# Editing a nanobody against a Pseudonocardia NIPSNAP family protein

Our target was a NIPSNAP family protein from Pseudonocardia: MLFELREYTVVPGRLPALIARFNDHTLGLFDKHGFDVAFMSHTEFGENSLGEVVYAVRRESYQQMQDGWSKFLADPEWQRVKADSERDGPLNGAVRRRLLNTAPFDAGREA

We started from this nanobody, numbered sequentially along its chain: QVQLVESGGGLVQAGGSLRLSCAASGFAFMINSSAWFRRAPGKEREFVAAITIFSGRIYYADSVKGRFTISRDHAKNTVSLQMNSLRPEDTAVYYCAASFIESLEPYLEKNYDYWGQGTRVTVSA

The predicted pose of the binder on its target:
Amino acid sequence: MLFELREYTVVPGRLPALIARFNDHTLGLFDKHGFDVAFMSHTEFGENSLGEVVYAVRRESYQQMQDGWSKFLADPEWQRVKADSERDGPLNGAVRRRLLNTAPFDAGREA
Amino acid sequence: QVQLVESGGGLVQAGGSLRLSCAASGFAFMINSSAWFRRAPGKEREFVAAITIFSGRIYYADSVKGRFTISRDHAKNTVSLQMNSLRPEDTAVYYCAASFIESLEPYLEKNYDYWGQGTRVTVSA
């Protein structure tokens, strides 16, 4: 099973605004574009706990992931939401991605 | 593994234009940012322009602002550099670079994991 793990470093002081954008707009747009969000979180304690959003999307294939992002990034509603929310500057800094595959552990892991 | 191949270099007179392209293959779907760097004869490699995919941010070196335009075609996994109003000091080997992260410091070479072999641009007086 494939997961796309995404880690957003938040611009200092902008965490509430980034969380609001996810809640008010981004999660609905993920649903619109068929993204299977496994979890949405922020880093409460540990490294980067001053501002980090971490979420994972279950992916059927690398092509499905690419096509999904192509459509999402081209959506005028997303473009408007991003422009409006970043009127006073960016909300996030670094964005990291990991593609995770559970297949090496599938033997004996049927629950 | 990502492989990057630049094209579009050549000889052009001052005031002219060129468009460079960078084609990405392999795990190109993992690229979060793309950049152009250049190395003039006898000089260190320097930053030219960068574009981030998910945040949509675009950066230029001061020496090329207003003359160069970076763009990306996400569907084709290509990044382009439109170079207008070329000057002899723009003569260099131009390198495409890519990273799996979006950094706040896109001008730093250390932030790019994959590099093309370069395409030569020569601007004659």

All the structures and outcomes that follow were predicted by computer, and none was tested at the bench.

## F54M/R57N

Predicted binding after F54M/R57N was far worse than that of the starting design. In the binder's CDR2, F54 had rested against target residues R6, W69, L73 and R97, while R57 had touched the target's P90 and hydrogen-bonded to its N92 backbone. The variant could not be placed reliably on the target. Losing a broad aromatic ring may have mattered, but we could not separate the two edits, and neither was kept.

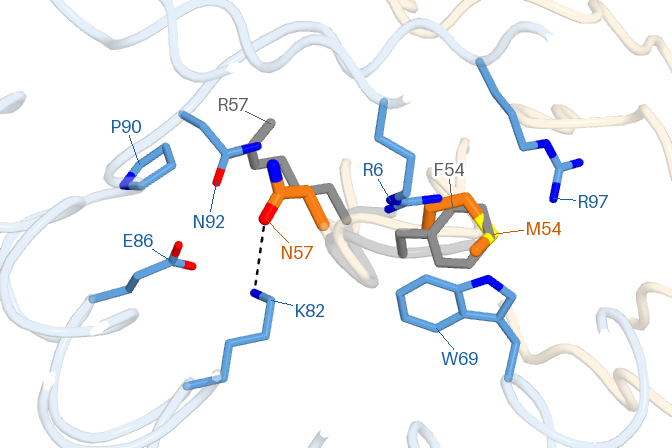
The F54M/R57N edits, with old side chains in gray, new ones in orange, and target residues including R6, W69, P90 and N92 in blue. Here and below, any dashes link polar atoms that lie close in one sampled model; the text counts only contacts that most of the models share.

## F29L/R57S

With F29L/R57S, computed binding came out far weaker than for the starting design. The binder's F29, in CDR1, had nestled against Y62, M65 and Q66 on a target helix and L99 on a target strand. Leucine offered less surface there, and serine had much less reach than the binder's R57. Either could have hurt, and with no dependable model of the complex, we could not say which.

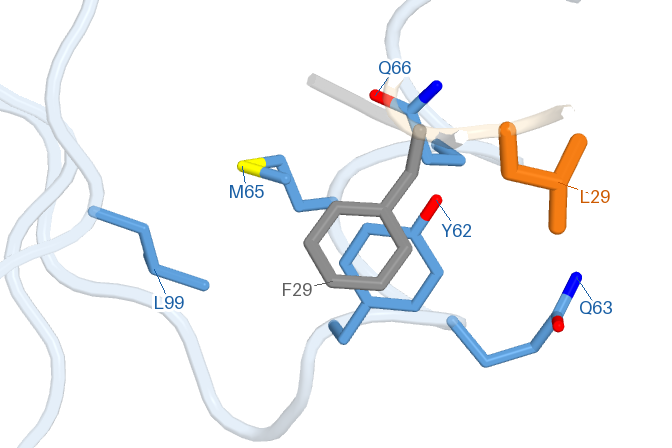
The F29L edit beside target residues Y62, M65, Q66 and L99.

## F29M

The thing to know about F29M is that it weakened the predicted interaction relative to the starting design. Methionine kept the contacts with the target's Y62 and Q66 and the backbone hydrogen bond to its R97, but no longer reached M65 or L99. New contacts from binder F27 to target Y62, and from binder M30 to target R98, did not make up the difference. A flat ring seemed to fill the space between helix and strand better than a thin, flexible chain.

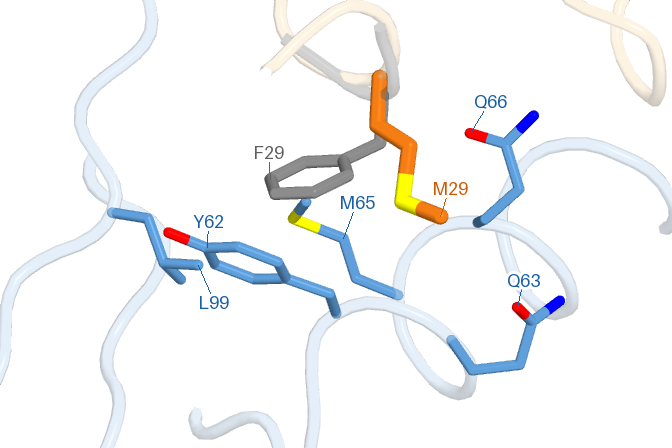
The F29M edit with target residues Y62, M65, Q66 and L99.

## I31W/N32S

By the model's reckoning, I31W/N32S was a far weaker binder than the starting design. In CDR1, I31 had only grazed the target's R97, whereas N32 had leaned on that arginine and hydrogen-bonded both to it and to the target's V95 backbone. No convincing bound arrangement emerged. The bulky tryptophan may have disturbed the loop, though this pair alone could not assign the blame.

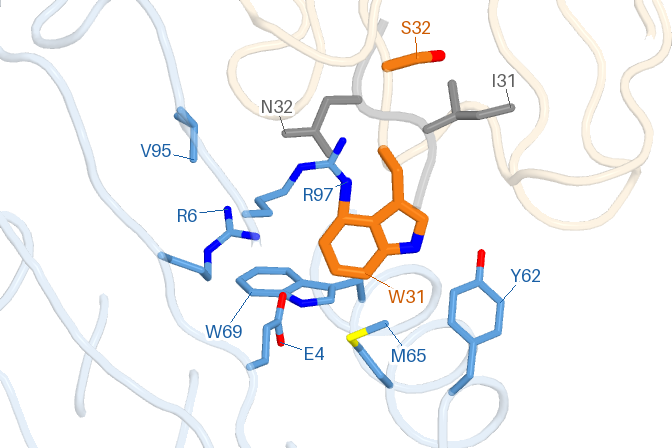
The I31W/N32S edits near target residues including W69, V95 and R97.

## E102M

Next came the binder carrying E102M, which underperformed the starting design in predicted binding. E102, in CDR3, had lain against the target's V95, with a hydrogen bond joining their backbones. Methionine preserved both and added contacts with the target's G93 and A94, but the binder's N32 lost its hydrogen bond to target R97. That loss, or the removal of a negative charge near an arginine-bearing strand, may have outweighed the extra packing.

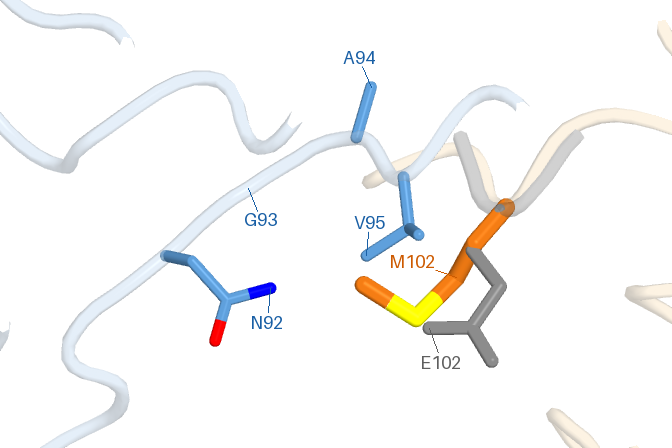
The E102M edit alongside target residues G93, A94 and V95.

## E102Y

In the E102Y variant, the binder's modelled hold on the target was far weaker than the starting design's. Where glutamate had paired with the target's V95, we now had no trustworthy contacts to inspect. A rigid ring may have fitted poorly beside the strand. Both replacements also removed the charge, so glutamate itself appeared worth keeping.

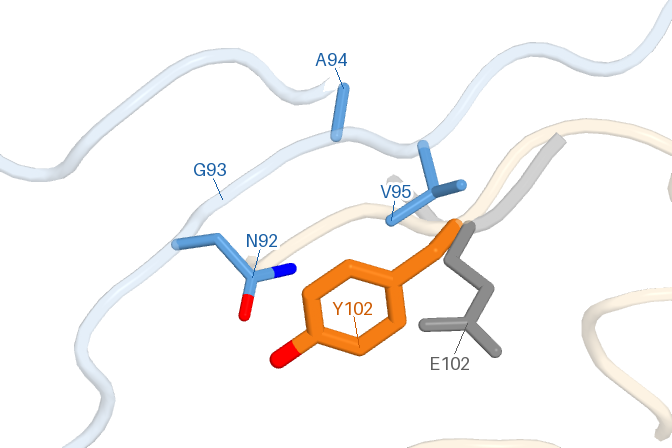
The E102Y edit alongside target residues G93, A94 and V95.

## F29W/F54W

Binding after F29W/F54W was predicted to be far worse than that of the starting design. The binder's phenylalanines had occupied neighboring patches, F29 by the target's Y62 and M65 and F54 by its W69 and L73. With tryptophans, the model could not settle on a complex. Being aromatic was apparently not enough, and at least one site may have lacked room for the larger ring.

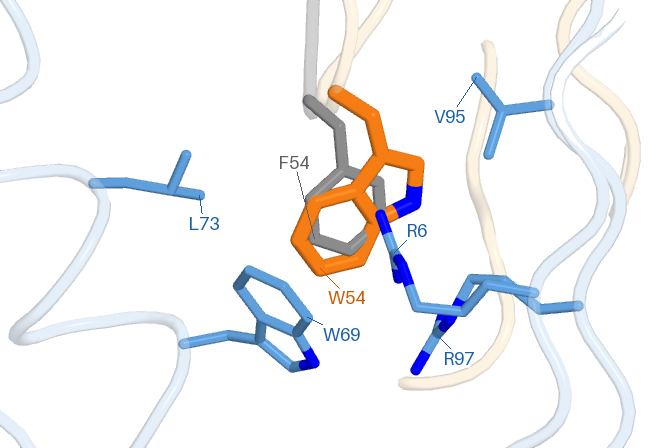
The F54W edit among target residues R6, W69, L73 and R97.

## S55K/F100Y

With S55K/F100Y, predicted binding came out far weaker than for the starting design. The backbone of S55, in CDR2, had hydrogen-bonded to the target's K82, while F100, in CDR3, had merely brushed the target's V95. The edits added a positive charge and a hydroxyl, but the binder's placement became too uncertain to show what either did.

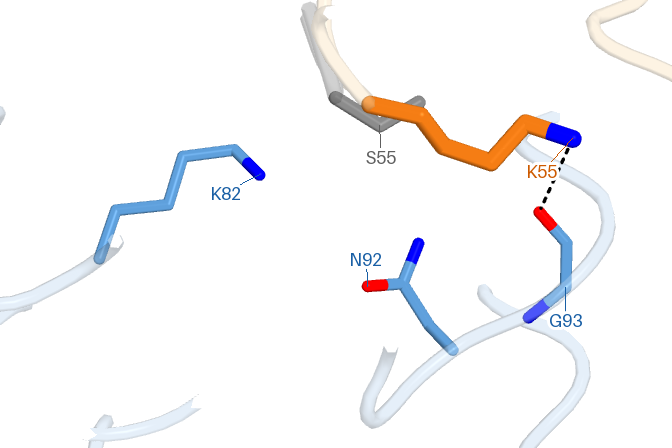
The S55K edit near target residues K82, N92 and G93.

## S55K

On its own, S55K greatly weakened the computed interaction compared with the starting design. Again there was no reliable complex, so the lysine was enough to do the damage without F100Y. Plausibly, a long, positive side chain was crowded where serine had fitted, or was repelled by the target's K82.

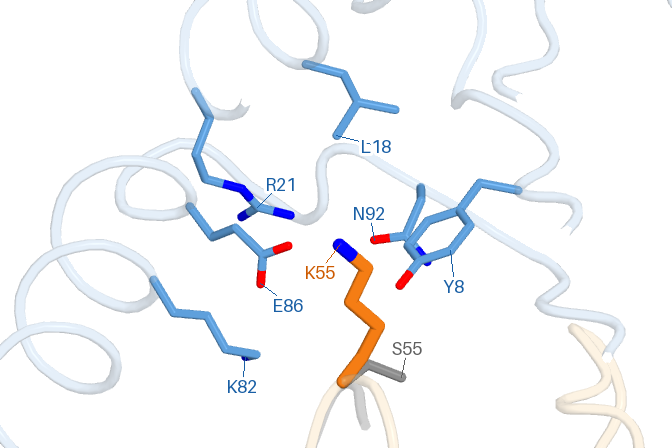
The S55K variant laid onto the earlier design's pose, with target residues including K82, E86 and N92.

## I101Q

By the model's reckoning, I101Q was a stronger binder than the starting design. Isoleucine at this CDR3 position had simply rested on the target's R96. Glutamine kept that contact and added a hydrogen bond to the target's R97 backbone, suggesting that an amide suited the strand's exposed polar groups.

Elsewhere, binder F54 gained contact with target V95, and binder M30 let go of target L99. The binder's E102 now bonded to the V95 backbone through its side chain instead of its own backbone. We carried I101Q forward as the best design so far.

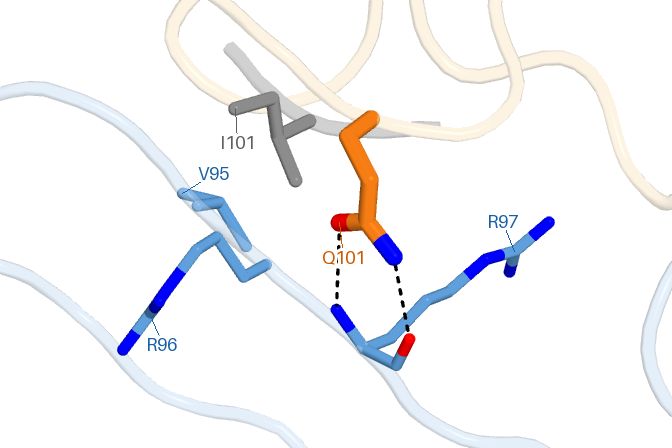
The I101Q edit against target residues V95, R96 and R97.

## Q101L

The binder carrying Q101L fell short of the best design so far in predicted binding. Leucine still touched the target's R96, but its hydrocarbon side chain could not bond to the R97 backbone. Other contacts slipped too, including binder F54 on target V95, and a new salt bridge from binder R57 to target E86 did not compensate. This supported the idea that the amide mattered, and glutamine stayed.

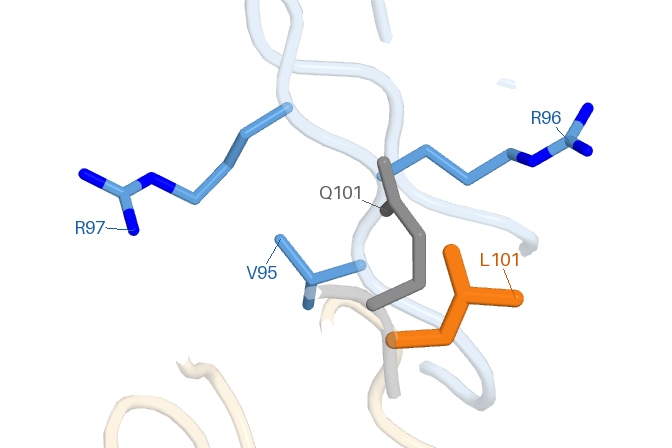
The Q101L edit against target residues V95, R96 and R97.

## N32S/R57N

In the N32S/R57N variant, the predicted hold on the target was stronger than in the best design so far. The binder's S32 gave up asparagine's packing against target R97 but kept a hydrogen bond to it. At binder position 57, arginine had lain on the target's P90 and G93 and bonded to its N92 backbone; asparagine dropped that packing and bonded to the backbones of both N92 and G93. Binder S55 also gained a hydrogen bond to target N92, and binder F100 settled onto target R97 and L99, although framework H74 stopped packing against target S70.

Shorter polar side chains may have let the loops seat more closely, but neither edit could claim the credit alone. Notice that each had appeared in a poor variant earlier, with a different partner and without Q101. Both now joined I101Q in the best design so far.

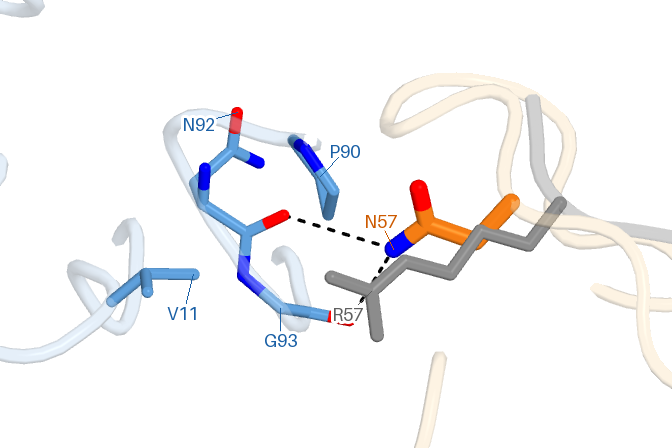
The R57N edit beside target residues P90, N92 and G93.

## N57Y/Q101T

Computed binding after N57Y/Q101T was worse than that of the best design so far. Tyrosine reached the target's E86 and P90, hydrogen-bonding to E86 and keeping the N92 backbone bond, but it lost the bond to G93. Threonine bonded to the target backbone at V95 and R97, yet lacked glutamine's packing on R96 and R97. Binder H74 also lost its backbone bond to target S70. With gains and losses at both sites, the contacts gave no clear explanation.

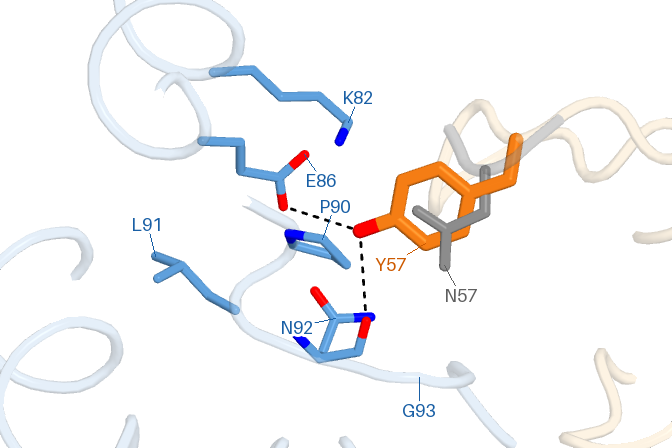
The N57Y edit with target residues E86, P90, N92 and G93.

## F54R

With F54R, modelled binding came out far weaker than for the best design so far. The ring had sat among the target's W69, L73 and V95, flanked by its R6 and R97. Arginine yielded no credible complex, probably because a positive charge suited neither the hydrophobic surface nor the neighboring arginines.

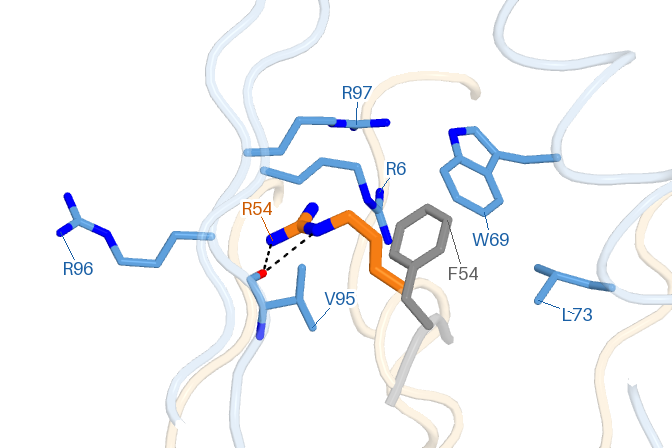
The F54R edit among target residues R6, W69, L73, V95 and R97.

## F54M

The thing to know about F54M is that it greatly weakened the predicted interaction relative to the best design so far. Methionine still met the target's R6, W69 and V95, but missed L73 and R97. The losses spread, with binder F29 leaving target L99 and binder N57 and H74 each losing hydrogen bonding. Hydrophobicity alone seemed insufficient; the phenyl ring's shape may have helped position the whole interface.

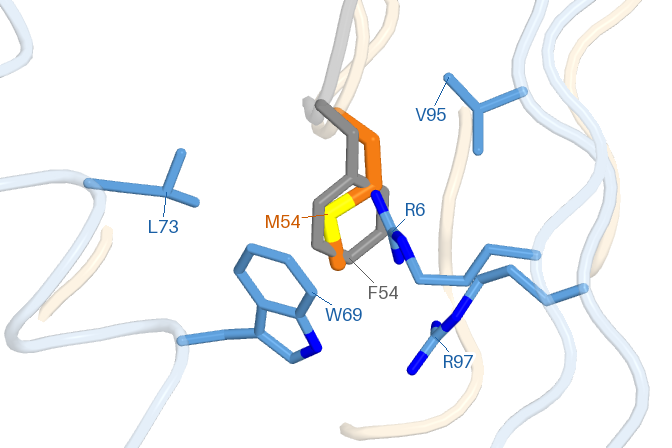
The F54M edit among target residues R6, W69, L73, V95 and R97.

## A28H/Q101W

The model judged A28H/Q101W a far weaker binder than the best design so far. In CDR1, A28 had scarcely reached the target's Q66, and histidine found no lasting partner. Tryptophan lay on the target's A94 and R96 but gave up glutamine's packing and hydrogen bond at R97. Binder M30 gained contacts, while F54, N57 and H74 lost some. The missing bond echoed Q101L, although a cost from A28H could not be excluded.

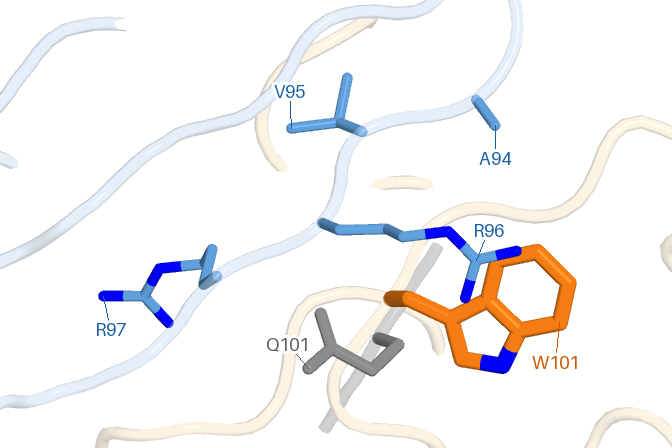
The Q101W edit against target residues A94, V95, R96 and R97.

## N32S/R57N/I101Q and what this target wanted

The best design overall carried N32S/R57N/I101Q, had a confidently modelled interface, and was predicted to bind far better than the start: QVQLVESGGGLVQAGGSLRLSCAASGFAFMISSSAWFRRAPGKEREFVAAITIFSGNIYYADSVKGRFTISRDHAKNTVSLQMNSLRPEDTAVYYCAASFQESLEPYLEKNYDYWGQGTRVTVSA

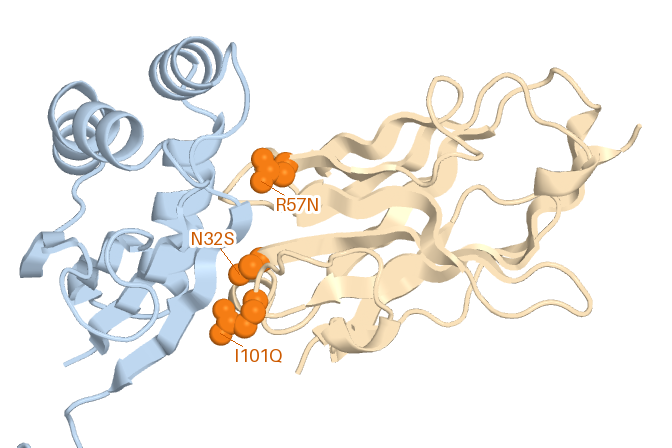
The whole final complex, with the target pale blue, the binder pale orange and the N32S/R57N/I101Q side chains as orange spheres.

So what should we take away? The predictions favored phenylalanine at binder positions 29 and 54, each bridging helix and strand residues of the target. Around those anchors they favored polar side chains able to reach the target's backbone: glutamine at 101 for R97 and glutamate at 102 for V95. They also favored serine at 32 and asparagine at 57, taken together, bonding to the target's R97 and its N92–G93 backbone respectively.

The things to avoid, on these predictions, were slimming either aromatic anchor, enlarging both, placing a positive charge at binder position 54 or 55, and trading the polar side chains at 101 or 102 for greasy or bulky ones.